Researcher: The target is a YdhG-like domain-containing protein from Mycoplasmatota.

Target sequence: MEITSTHIDNYLSTLEPNRLEDILVLTNLLSKVTGRSPKLWGSSIIGYGNLFYKYSTNTSGHMPIIGLSSRKQAITLYLSYDVNQFDILSSLGKYTTGKGCLYIKKLDDVHLDILEKLLYQVYDHVLNLDFVKLVD

Starting nanobody, numbered sequentially along the chain: EVQLVESGGGLVQPGGSLRLSCAASGFTFSEYSMSWVRQAPGKGLEWVATINDKAYDIDYVDSVKGRFTISRDNAKKSLYLQMNSLRAEDTAVYYCAKTRFFGFVVDSRGQGTLVTVSS

Backbone model:
């Protein structure tokens, strides 16, 4: 999946009003945490930053530091390969996890101050991964 | 050892349809996002579509949106790509890919299946 030249506002215009409100809070928060402007990746993923990754098996490419999407069933944050490594997650509120993903039905289900702290920890963690190099 | 085996490619006329399949083994298929990527003659790899582990987060490259449908069957450890309204520019080797972070990171891919769209 690759970064696009599509303006993020085109994607945002497709969202339901309540979901859009939550996504706008998150886009502002992620810009604060990462110091970066949002970019669209694929057709529906808002990414912050640009890392070059390279594995020893000759697979390489580009990835964001943190990603955000609006899914039908939940808001998705793309945080790291092992989301459960972050102990602060136990204080976040109502969420579920998958491989490298955090799922939140609505922002009112989580403590926003805890989410901000989590995002700073993820930011530091991802930038210190051995197989990535910052290219933005 | 991760194995990804693509099938269903072939020669088809413009406007035609094909259904690609990918049989996966050597990893817990239901825990990973999966993607289709393609390589046209003389070009680099192009991302086509991604589907998450639970099959409800799906993305497509704009050039195939509305024509291609990605799907998966976790019980059969299989990934699919339904390709409708095929065009000459869809001619490529199509690869099944195991991905991380949804579709951002390609972890491994198969040997590919050739799709040729020609009148």
């Amino acid at each position: 999946m690759e970064i696009t030249s599509t303006h993020i506002d085109n994607y945002l215009s497709t969202l339901e009003p309540n979901r859009l409100e939550d996504i706008l809070v998150l886009t502002n928060l992620l810009s604060k945490v990462t110091g970066r402007s949002p970019k669209l990746w694929g057709s529906s993923i808002i990414g912050y930053g640009n890392l070059f990754y390279k594995y020893s098996t000759n697979t390489s490419g580009h990835m964001p530091i943190i990603g955000l999407s609006s899914r039908k069933q939940a808001i998705t944050l793309y945080l790291s390969y092992d989301v459960n490594q972050f102990d602060i997650l136990s204080s976040l509120g109502k969420y579920t996890t998958g491989k490298g993903c955090l799922y939140i039905k609505k922002l009112d289900d989580v403590h926003l101050d805890i989410l901000e702290k989590l995002l700073y920890q993820v930011y530091d963690h991802v930038l210190n991964l051995d197989f990535v190099k910052l290219v933005d | 050892e991760v194995q990804l085996v693509e099938s269903g490619g072939g020669l088809v006329q413009p406007g035609g349809s094909l259904r690609l399949s990918c049989a996966a083994s050597g990893f817990t298929f239901s825990e990973y996002s999966m993607s289709w990527v393609r390589q046209a003659p003389g070009k680099g790899l192009e991302w086509v579509a991604t589907i998450n582990d639970k099959a409800y987060d799906i993305d497509y490259v704009d050039s195939v949106k509305g024509r291609f449908t990605i799907s998966r069957d976790n019980a059969k450890k299989s990934l699919y790509l339904q390709m409708n309204s095929l065009r000459a520019e869809d001619t490529a080797v199509y690869y099944c890919a195991k991905t991380r972070f949804f579709g951002f990171v390609v972890d491994s891919r198969g040997q590919g299946t050739l799709v040729t769209v020609s009148s």

Modeller: All the structures and binding outcomes here are computed predictions, not measurements.

Researcher: The first trial is G103P, in the binder's CDR3. What happens?

Modeller: It is predicted to strengthen binding and becomes the reference. Gly103 makes a backbone hydrogen bond with target Met1, whereas proline rests against target Ile45 and Tyr78. The ring plausibly adds nonpolar contact and stiffens the loop. The whole pose also shifts, bringing new contacts with target Lys99 and Tyr103, so the benefit may not be purely local.

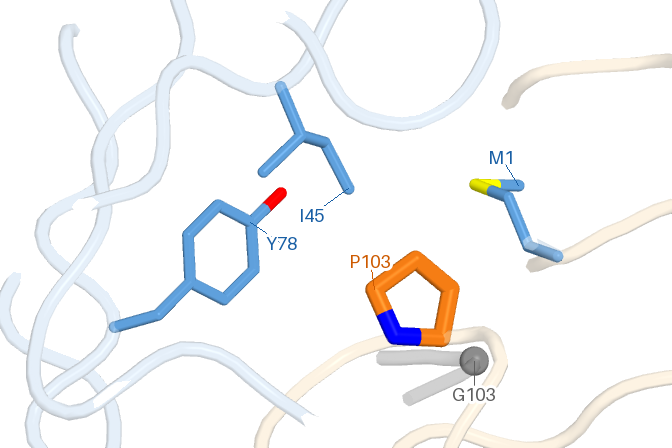
G103P with target Met1, Ile45 and Tyr78, showing the old residue in gray, the new one in orange and the target's residues in blue. Each close-up shows one of several predicted models, with close polar atoms joined by dashes; the text goes by what most predictions agree on, which may be fewer bonds.

Researcher: What about D53L+Y56N+V106I, across CDR2 and CDR3?

Modeller: Together they are predicted to weaken binding. Leu53 cannot keep the aspartate's hydrogen bond to target Tyr103, and Asn56 loses the tyrosine's contact with target Gln73. Ile106 adds packing on target Thr59 and a backbone hydrogen bond to target Tyr53. The CDR2 losses may outweigh those gains, but no swap is isolated.

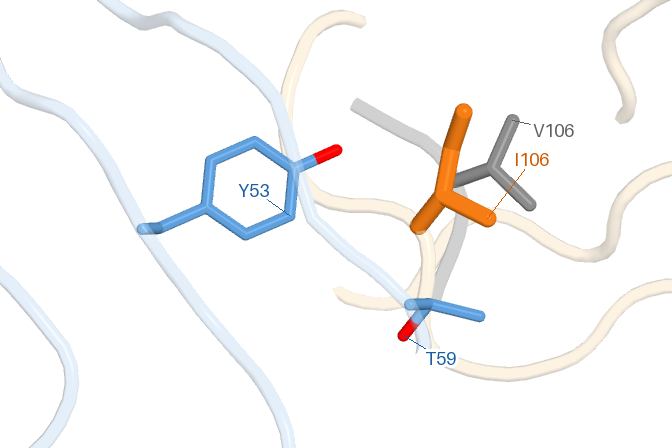
V106I beside target Tyr53 and Thr59.

Researcher: How does K54R+R100T+F104E fare?

Modeller: Predicted binding weakens. Binder Phe104 lies against target Met1, Trp41, Ile45, Met63 and Pro64, and glutamate keeps only Met1. A charge probably suits that greasy patch poorly, though the other swaps may contribute: Thr100 gives up packing on target Tyr55 for a backbone bond to target Gly100, and Arg54 packs on target Thr96 instead of Tyr103.

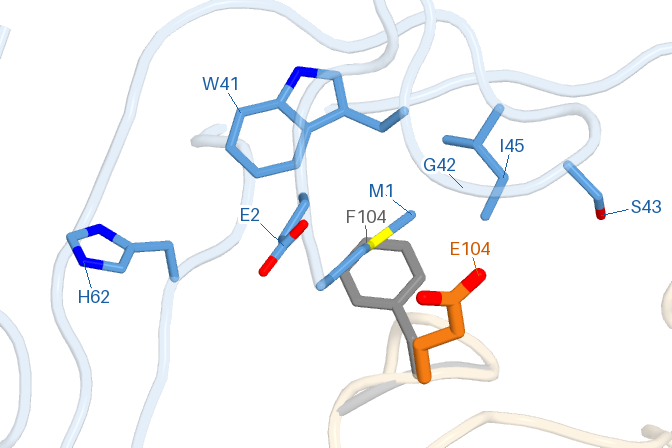
F104E with target residues including Met1, Trp41, Ile45 and His62.

Researcher: And Y56W alone, in CDR2?

Modeller: Predicted binding is about the same, so the reference stays. Tyrosine touches target Gln73, while the broader tryptophan also reaches target Arg71, Ala74 and Tyr103. Covering more surface here brings no clear benefit.

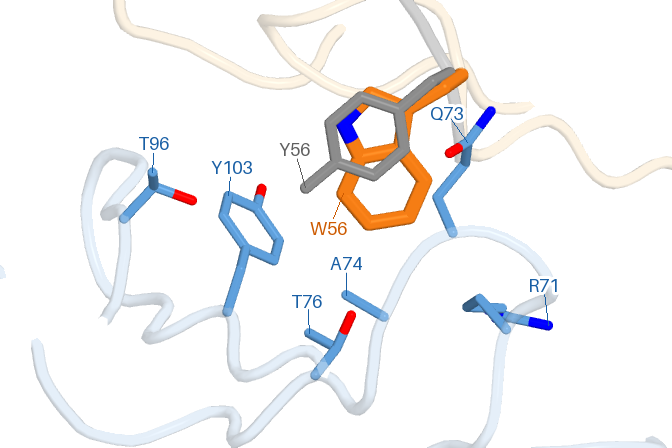
Y56W near target Arg71, Gln73, Ala74 and Tyr103.

Researcher: What if it comes with neighbouring swaps, as D53N+K54L+Y56W?

Modeller: That combination is predicted to strengthen binding, and all three swaps enter the reference. Asn53 keeps the hydrogen bond to target Tyr103 and adds one to the backbone of target Thr97, which fits an amide's ability to donate as well as accept. Leu54 gives up the lysine's bond to that backbone but still leans on target Tyr103, and Trp56 spreads out as before. Since Y56W alone changes little, the gain probably needs one or both of the other swaps.

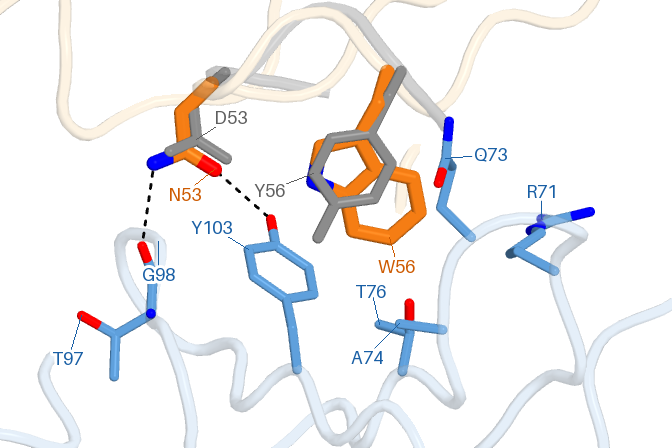
Y56W and D53N with target residues including Arg71, Gln73, Thr97 and Tyr103.

Researcher: From that reference, what does W56L do?

Modeller: It leaves predicted binding roughly unchanged, and Trp56 stays. Leucine keeps only target Gln73 among the tryptophan's partners, and binder Asp57 loses its salt bridge to target Arg71, while binder Asn52 gains contact with target Tyr103. Position 56 appears fairly tolerant.

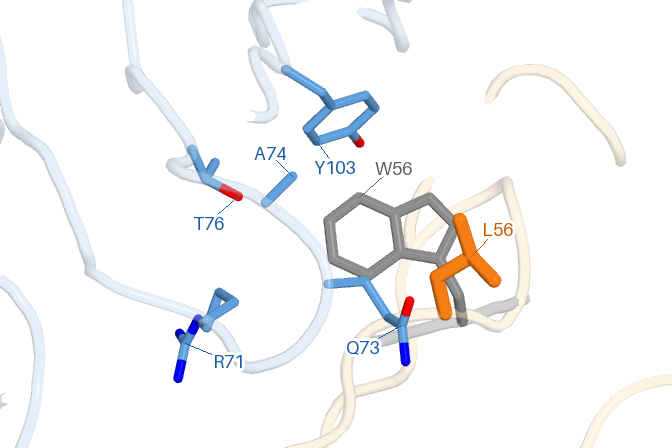
W56L near target Arg71, Gln73, Ala74 and Tyr103.

Researcher: Back in CDR3, what comes of F102I?

Modeller: The swap is predicted to weaken binding. Binder Phe102 touches target Ile45, Met63, Pro64, Gly67 and Tyr78, but isoleucine reaches just Pro64 and Tyr78. Both side chains are hydrophobic, so the site seems to need the ring's reach and flat shape too.

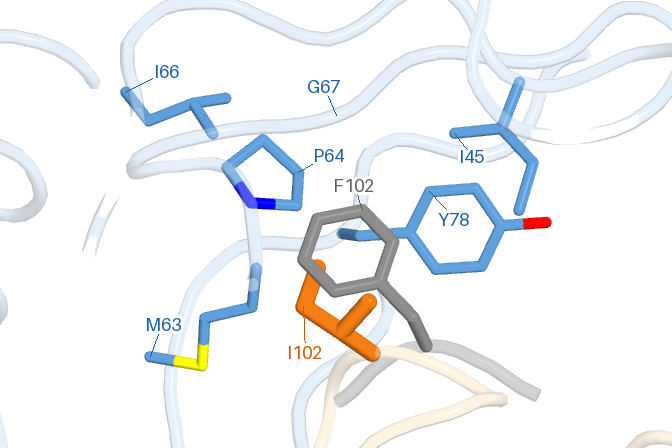
F102I among target Ile45, Met63, Pro64, Ile66, Gly67 and Tyr78.

Researcher: And P103I+F104N+D107Y, in the same loop?

Modeller: These are predicted to weaken binding greatly. In the reference, binder Pro103 and Phe104 together cover target Met1, Trp41, Ile45, Met63 and Tyr78, and binder Asp107 has a backbone hydrogen bond to target Thr57. The variant cannot be placed reliably on the target, so its contacts are unknown. Disruption of the hydrophobic loop is a reasonable guess.

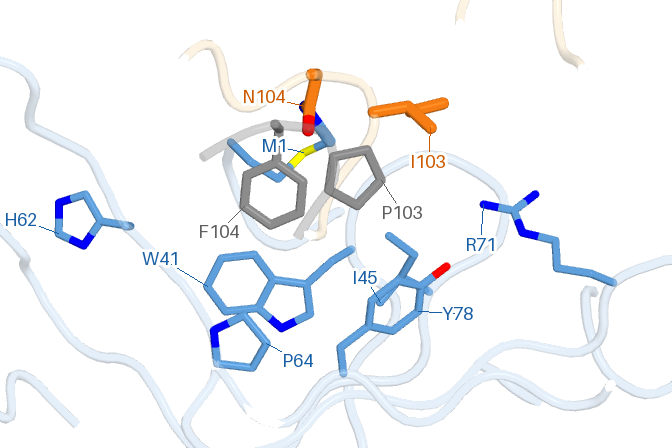
F104N and P103I with target residues including Met1, Trp41, Ile45 and Tyr78.

Researcher: What does E31D do in CDR1?

Modeller: Predicted binding hardly moves, and the reference keeps Glu31. The shorter aspartate retains the backbone hydrogen bond with target Lys99 but drops the salt bridge to it, suggesting that this charge pair contributes little.

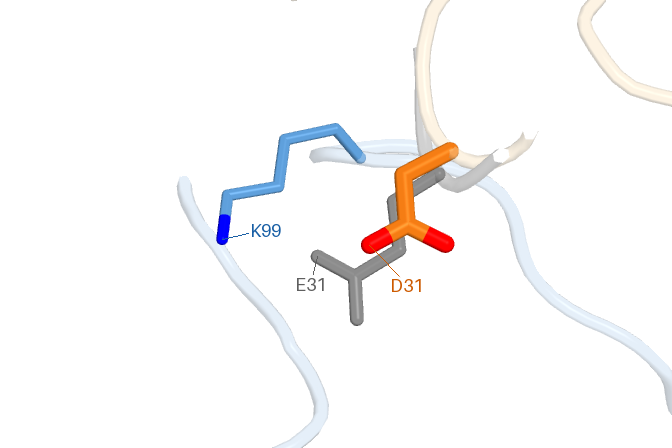
E31D beside target Lys99.

Researcher: How about N52F, in CDR2?

Modeller: Binding is predicted to weaken. Asn52 only grazes target Tyr103, and phenylalanine finds contact with target Arg71. However, binder Asn53 loses its hydrogen bonds to target Thr97 and Tyr103, and binder Glu31 loses its backbone bond to target Lys99. The ring may push these partners out of alignment.

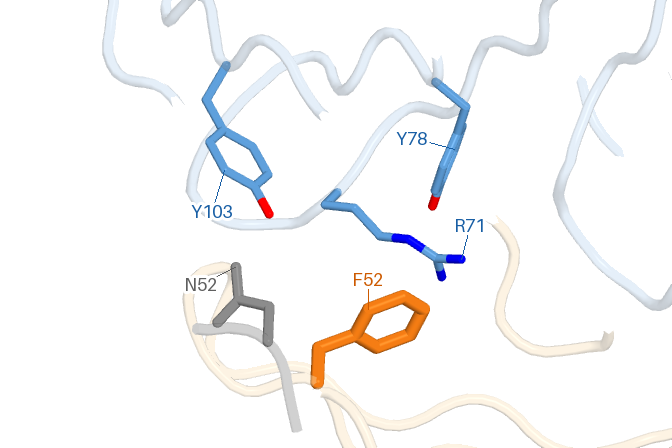
N52F with target Arg71, Tyr78 and Tyr103.

Researcher: What happens with F104V, in CDR3?

Modeller: There is little predicted change, so Phe104 stays. Valine keeps target Met1, loses target Trp41, Ile45 and Met63, and adds a backbone hydrogen bond to target Tyr53. New hydrogen bonds from binder Asn52 and Asp57 may help compensate. A smaller nonpolar residue seems acceptable here.

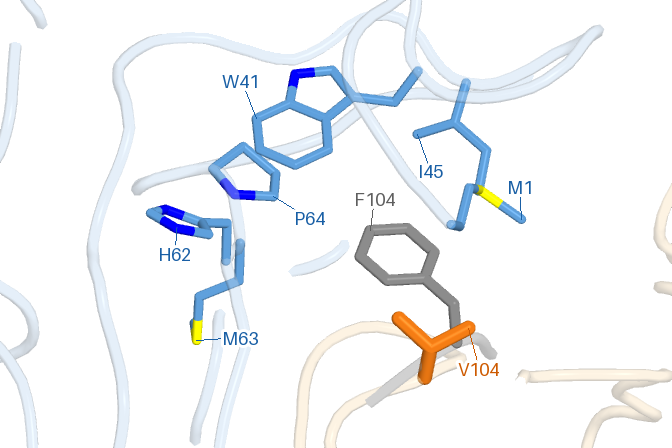
F104V near target Met1, Trp41, Ile45 and Met63.

Researcher: And N52H?

Modeller: It is predicted to weaken binding sharply. Histidine turns a marginal touch on target Tyr103 into packing and a hydrogen bond, yet binder Asn53 and Glu31 lose the same bonds as with N52F. Both rings seem to gain their own contacts at their neighbours' expense. The contacts don't explain why histidine costs more.

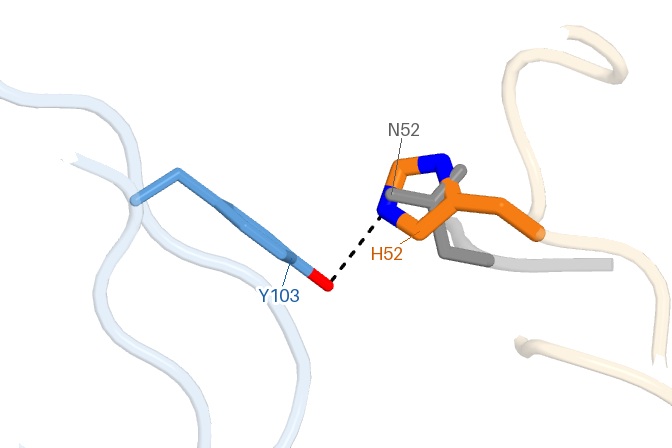
N52H beside target Tyr103.

Researcher: What about W56Y+P103G+F104R, which includes two starting residues?

Modeller: This set is predicted to weaken binding. Tyr56 touches only target Gln73, Gly103 loses the proline's hold on target Ile45 and Tyr78, and Arg104 keeps only target Met1. Removing the proline and putting a charge by the hydrophobic patch are both plausible causes, which this trial cannot separate.

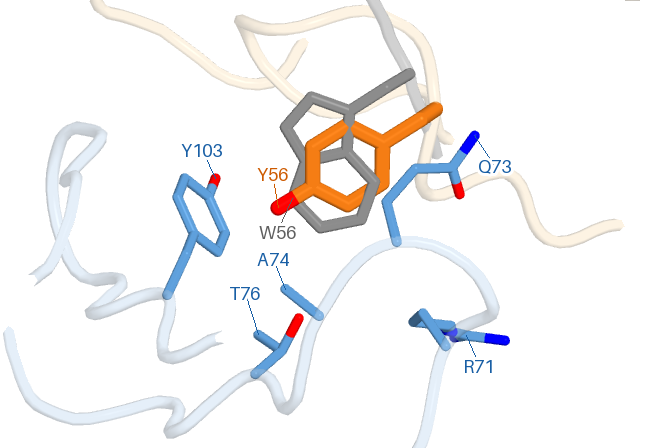
W56Y near target Arg71, Gln73, Ala74 and Tyr103.

Researcher: How does I58K, in CDR2, turn out?

Modeller: It is predicted to strengthen binding and joins the reference. Isoleucine has no lasting contact with the target, and lysine merely brushes target Arg71, which is also positive. Binder Asn52 now settles against target Tyr103, so the effect may be indirect, but the contacts offer no clear explanation.

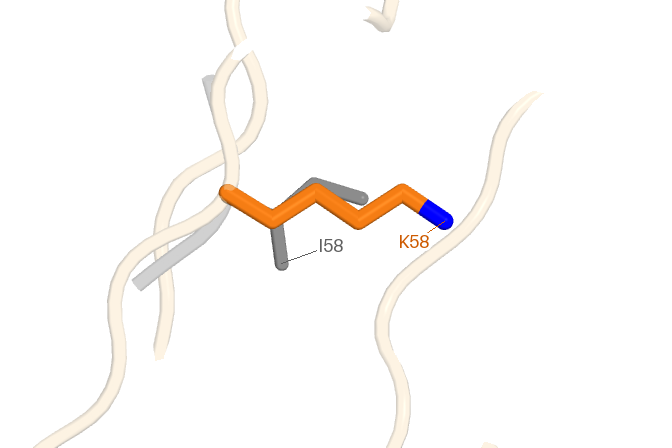
I58K, with no target residue near enough to be drawn.

Researcher: What follows from E31N+Y32D+D59E, across CDR1 and CDR2?

Modeller: Predicted binding weakens by a large margin. Asn31 keeps the backbone bond with target Lys99, and Glu59 preserves the salt bridge with target Arg71. Asp32, though, loses most of the tyrosine's contact with target Lys99, and binder Lys98 now sits close to that same positive residue. Lost packing and charge repulsion could both matter, but no single swap can be blamed.

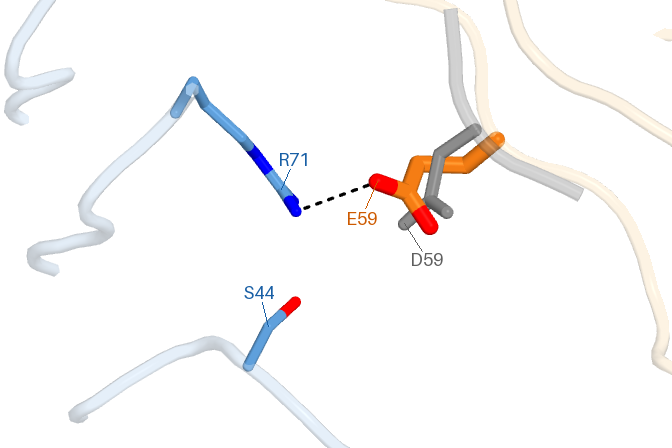
D59E with target Ser44 and Arg71.

Researcher: And V105Y, in CDR3?

Modeller: That is predicted to weaken binding. Valine fits against target Tyr53, Tyr55 and Met63. Tyrosine gives up Tyr55 and gains hydrogen bonds to the target backbone at His62 and Met63, while neighbouring binder Phe104 loses target Trp41 and Met63. The extra bulk probably disturbs the loop's fit.

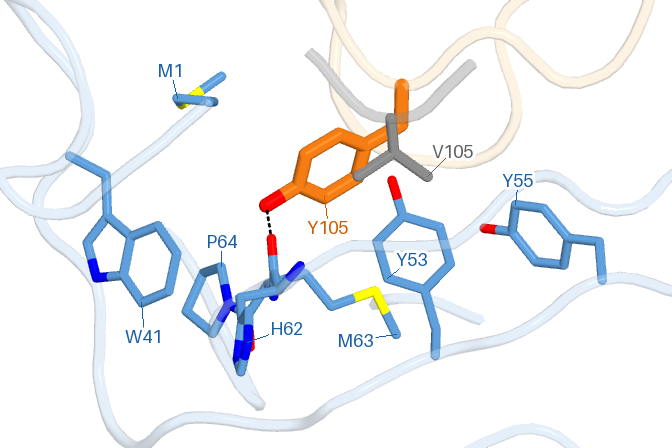
V105Y with target residues including Tyr53, Tyr55, His62 and Met63.

Researcher: What does F102I do now that the reference carries Lys58?

Modeller: Again it is predicted to weaken binding. Of the phenylalanine's partners, isoleucine keeps only target Tyr78. Binder Phe101 also loses target Met63, and binder Phe104 loses target Trp41, suggesting that the ring at 102 supports the packing around it.

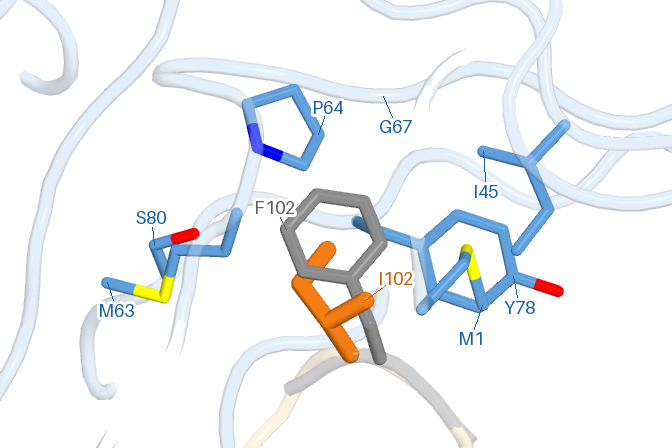
F102I among target residues including Ile45, Met63, Pro64 and Tyr78.

Researcher: And K58R, in CDR2?

Modeller: Predicted binding stays about level, so Lys58 remains. Both side chains only skim target Arg71. Binder Asn52 loses its packing on target Tyr103 at no clear cost, which argues against that contact explaining the gain from I58K.

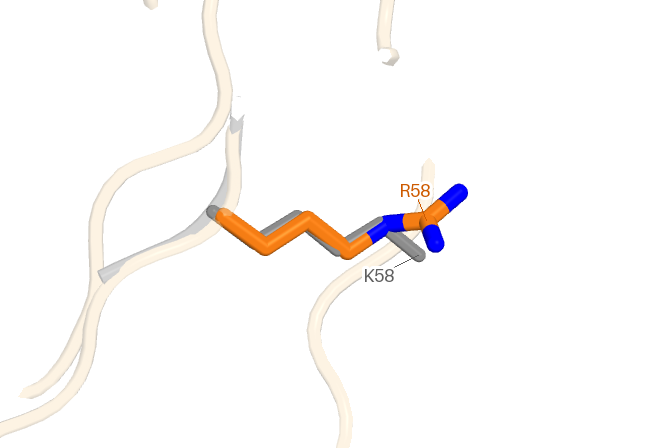
K58R, with no target residue close enough to show.

Researcher: Which design is best overall?

Modeller: The one carrying D53N+K54L+Y56W+I58K+G103P. It is predicted to bind far more strongly than the start, with a confidently modelled interface.

Its sequence is: EVQLVESGGGLVQPGGSLRLSCAASGFTFSEYSMSWVRQAPGKGLEWVATINNLAWDKDYVDSVKGRFTISRDNAKKSLYLQMNSLRAEDTAVYYCAKTRFFPFVVDSRGQGTLVTVSS

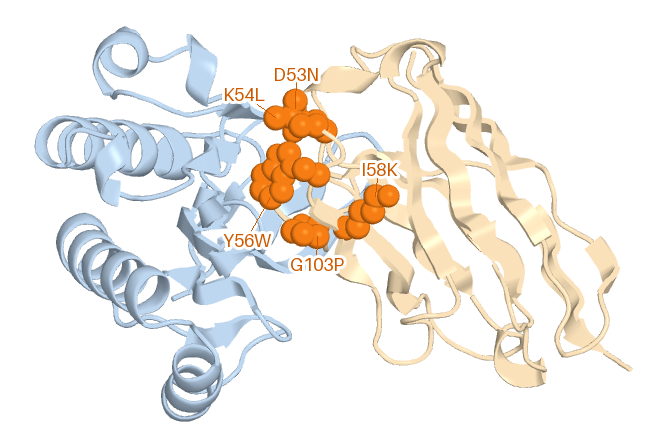
The whole final complex, with the target pale blue, the binder pale orange and the side chains that differ from the start as orange spheres.

Researcher: So what does this target want from a binder?

Modeller: The predictions favor a hydrophobic CDR3, from Phe101 to Val105, spread over the target surface around Ile45, Met63 and Tyr78. In the binder, they prefer phenylalanine to isoleucine at 102, proline to glycine at 103, and compact valine to tyrosine at 105. Position 104 accepts either phenylalanine or valine.

In CDR2, they favor a small asparagine at 52, with Asn53 hydrogen bonding to target Thr97 and Tyr103 and Leu54 packing alongside. Binder position 56 tolerates tyrosine, tryptophan or leucine, and 58 does well with lysine or arginine for unclear reasons. In the best design, binder Asp57 and Asp59 pair with target Arg71, while binder Tyr32 and the Glu31 backbone hold target Lys99.

The predictions argue against rings at binder position 52 and, less certainly because those swaps come in groups, against polar or charged side chains at 104. They also disfavor new contacts that cost neighbouring residues their packing or hydrogen bonds.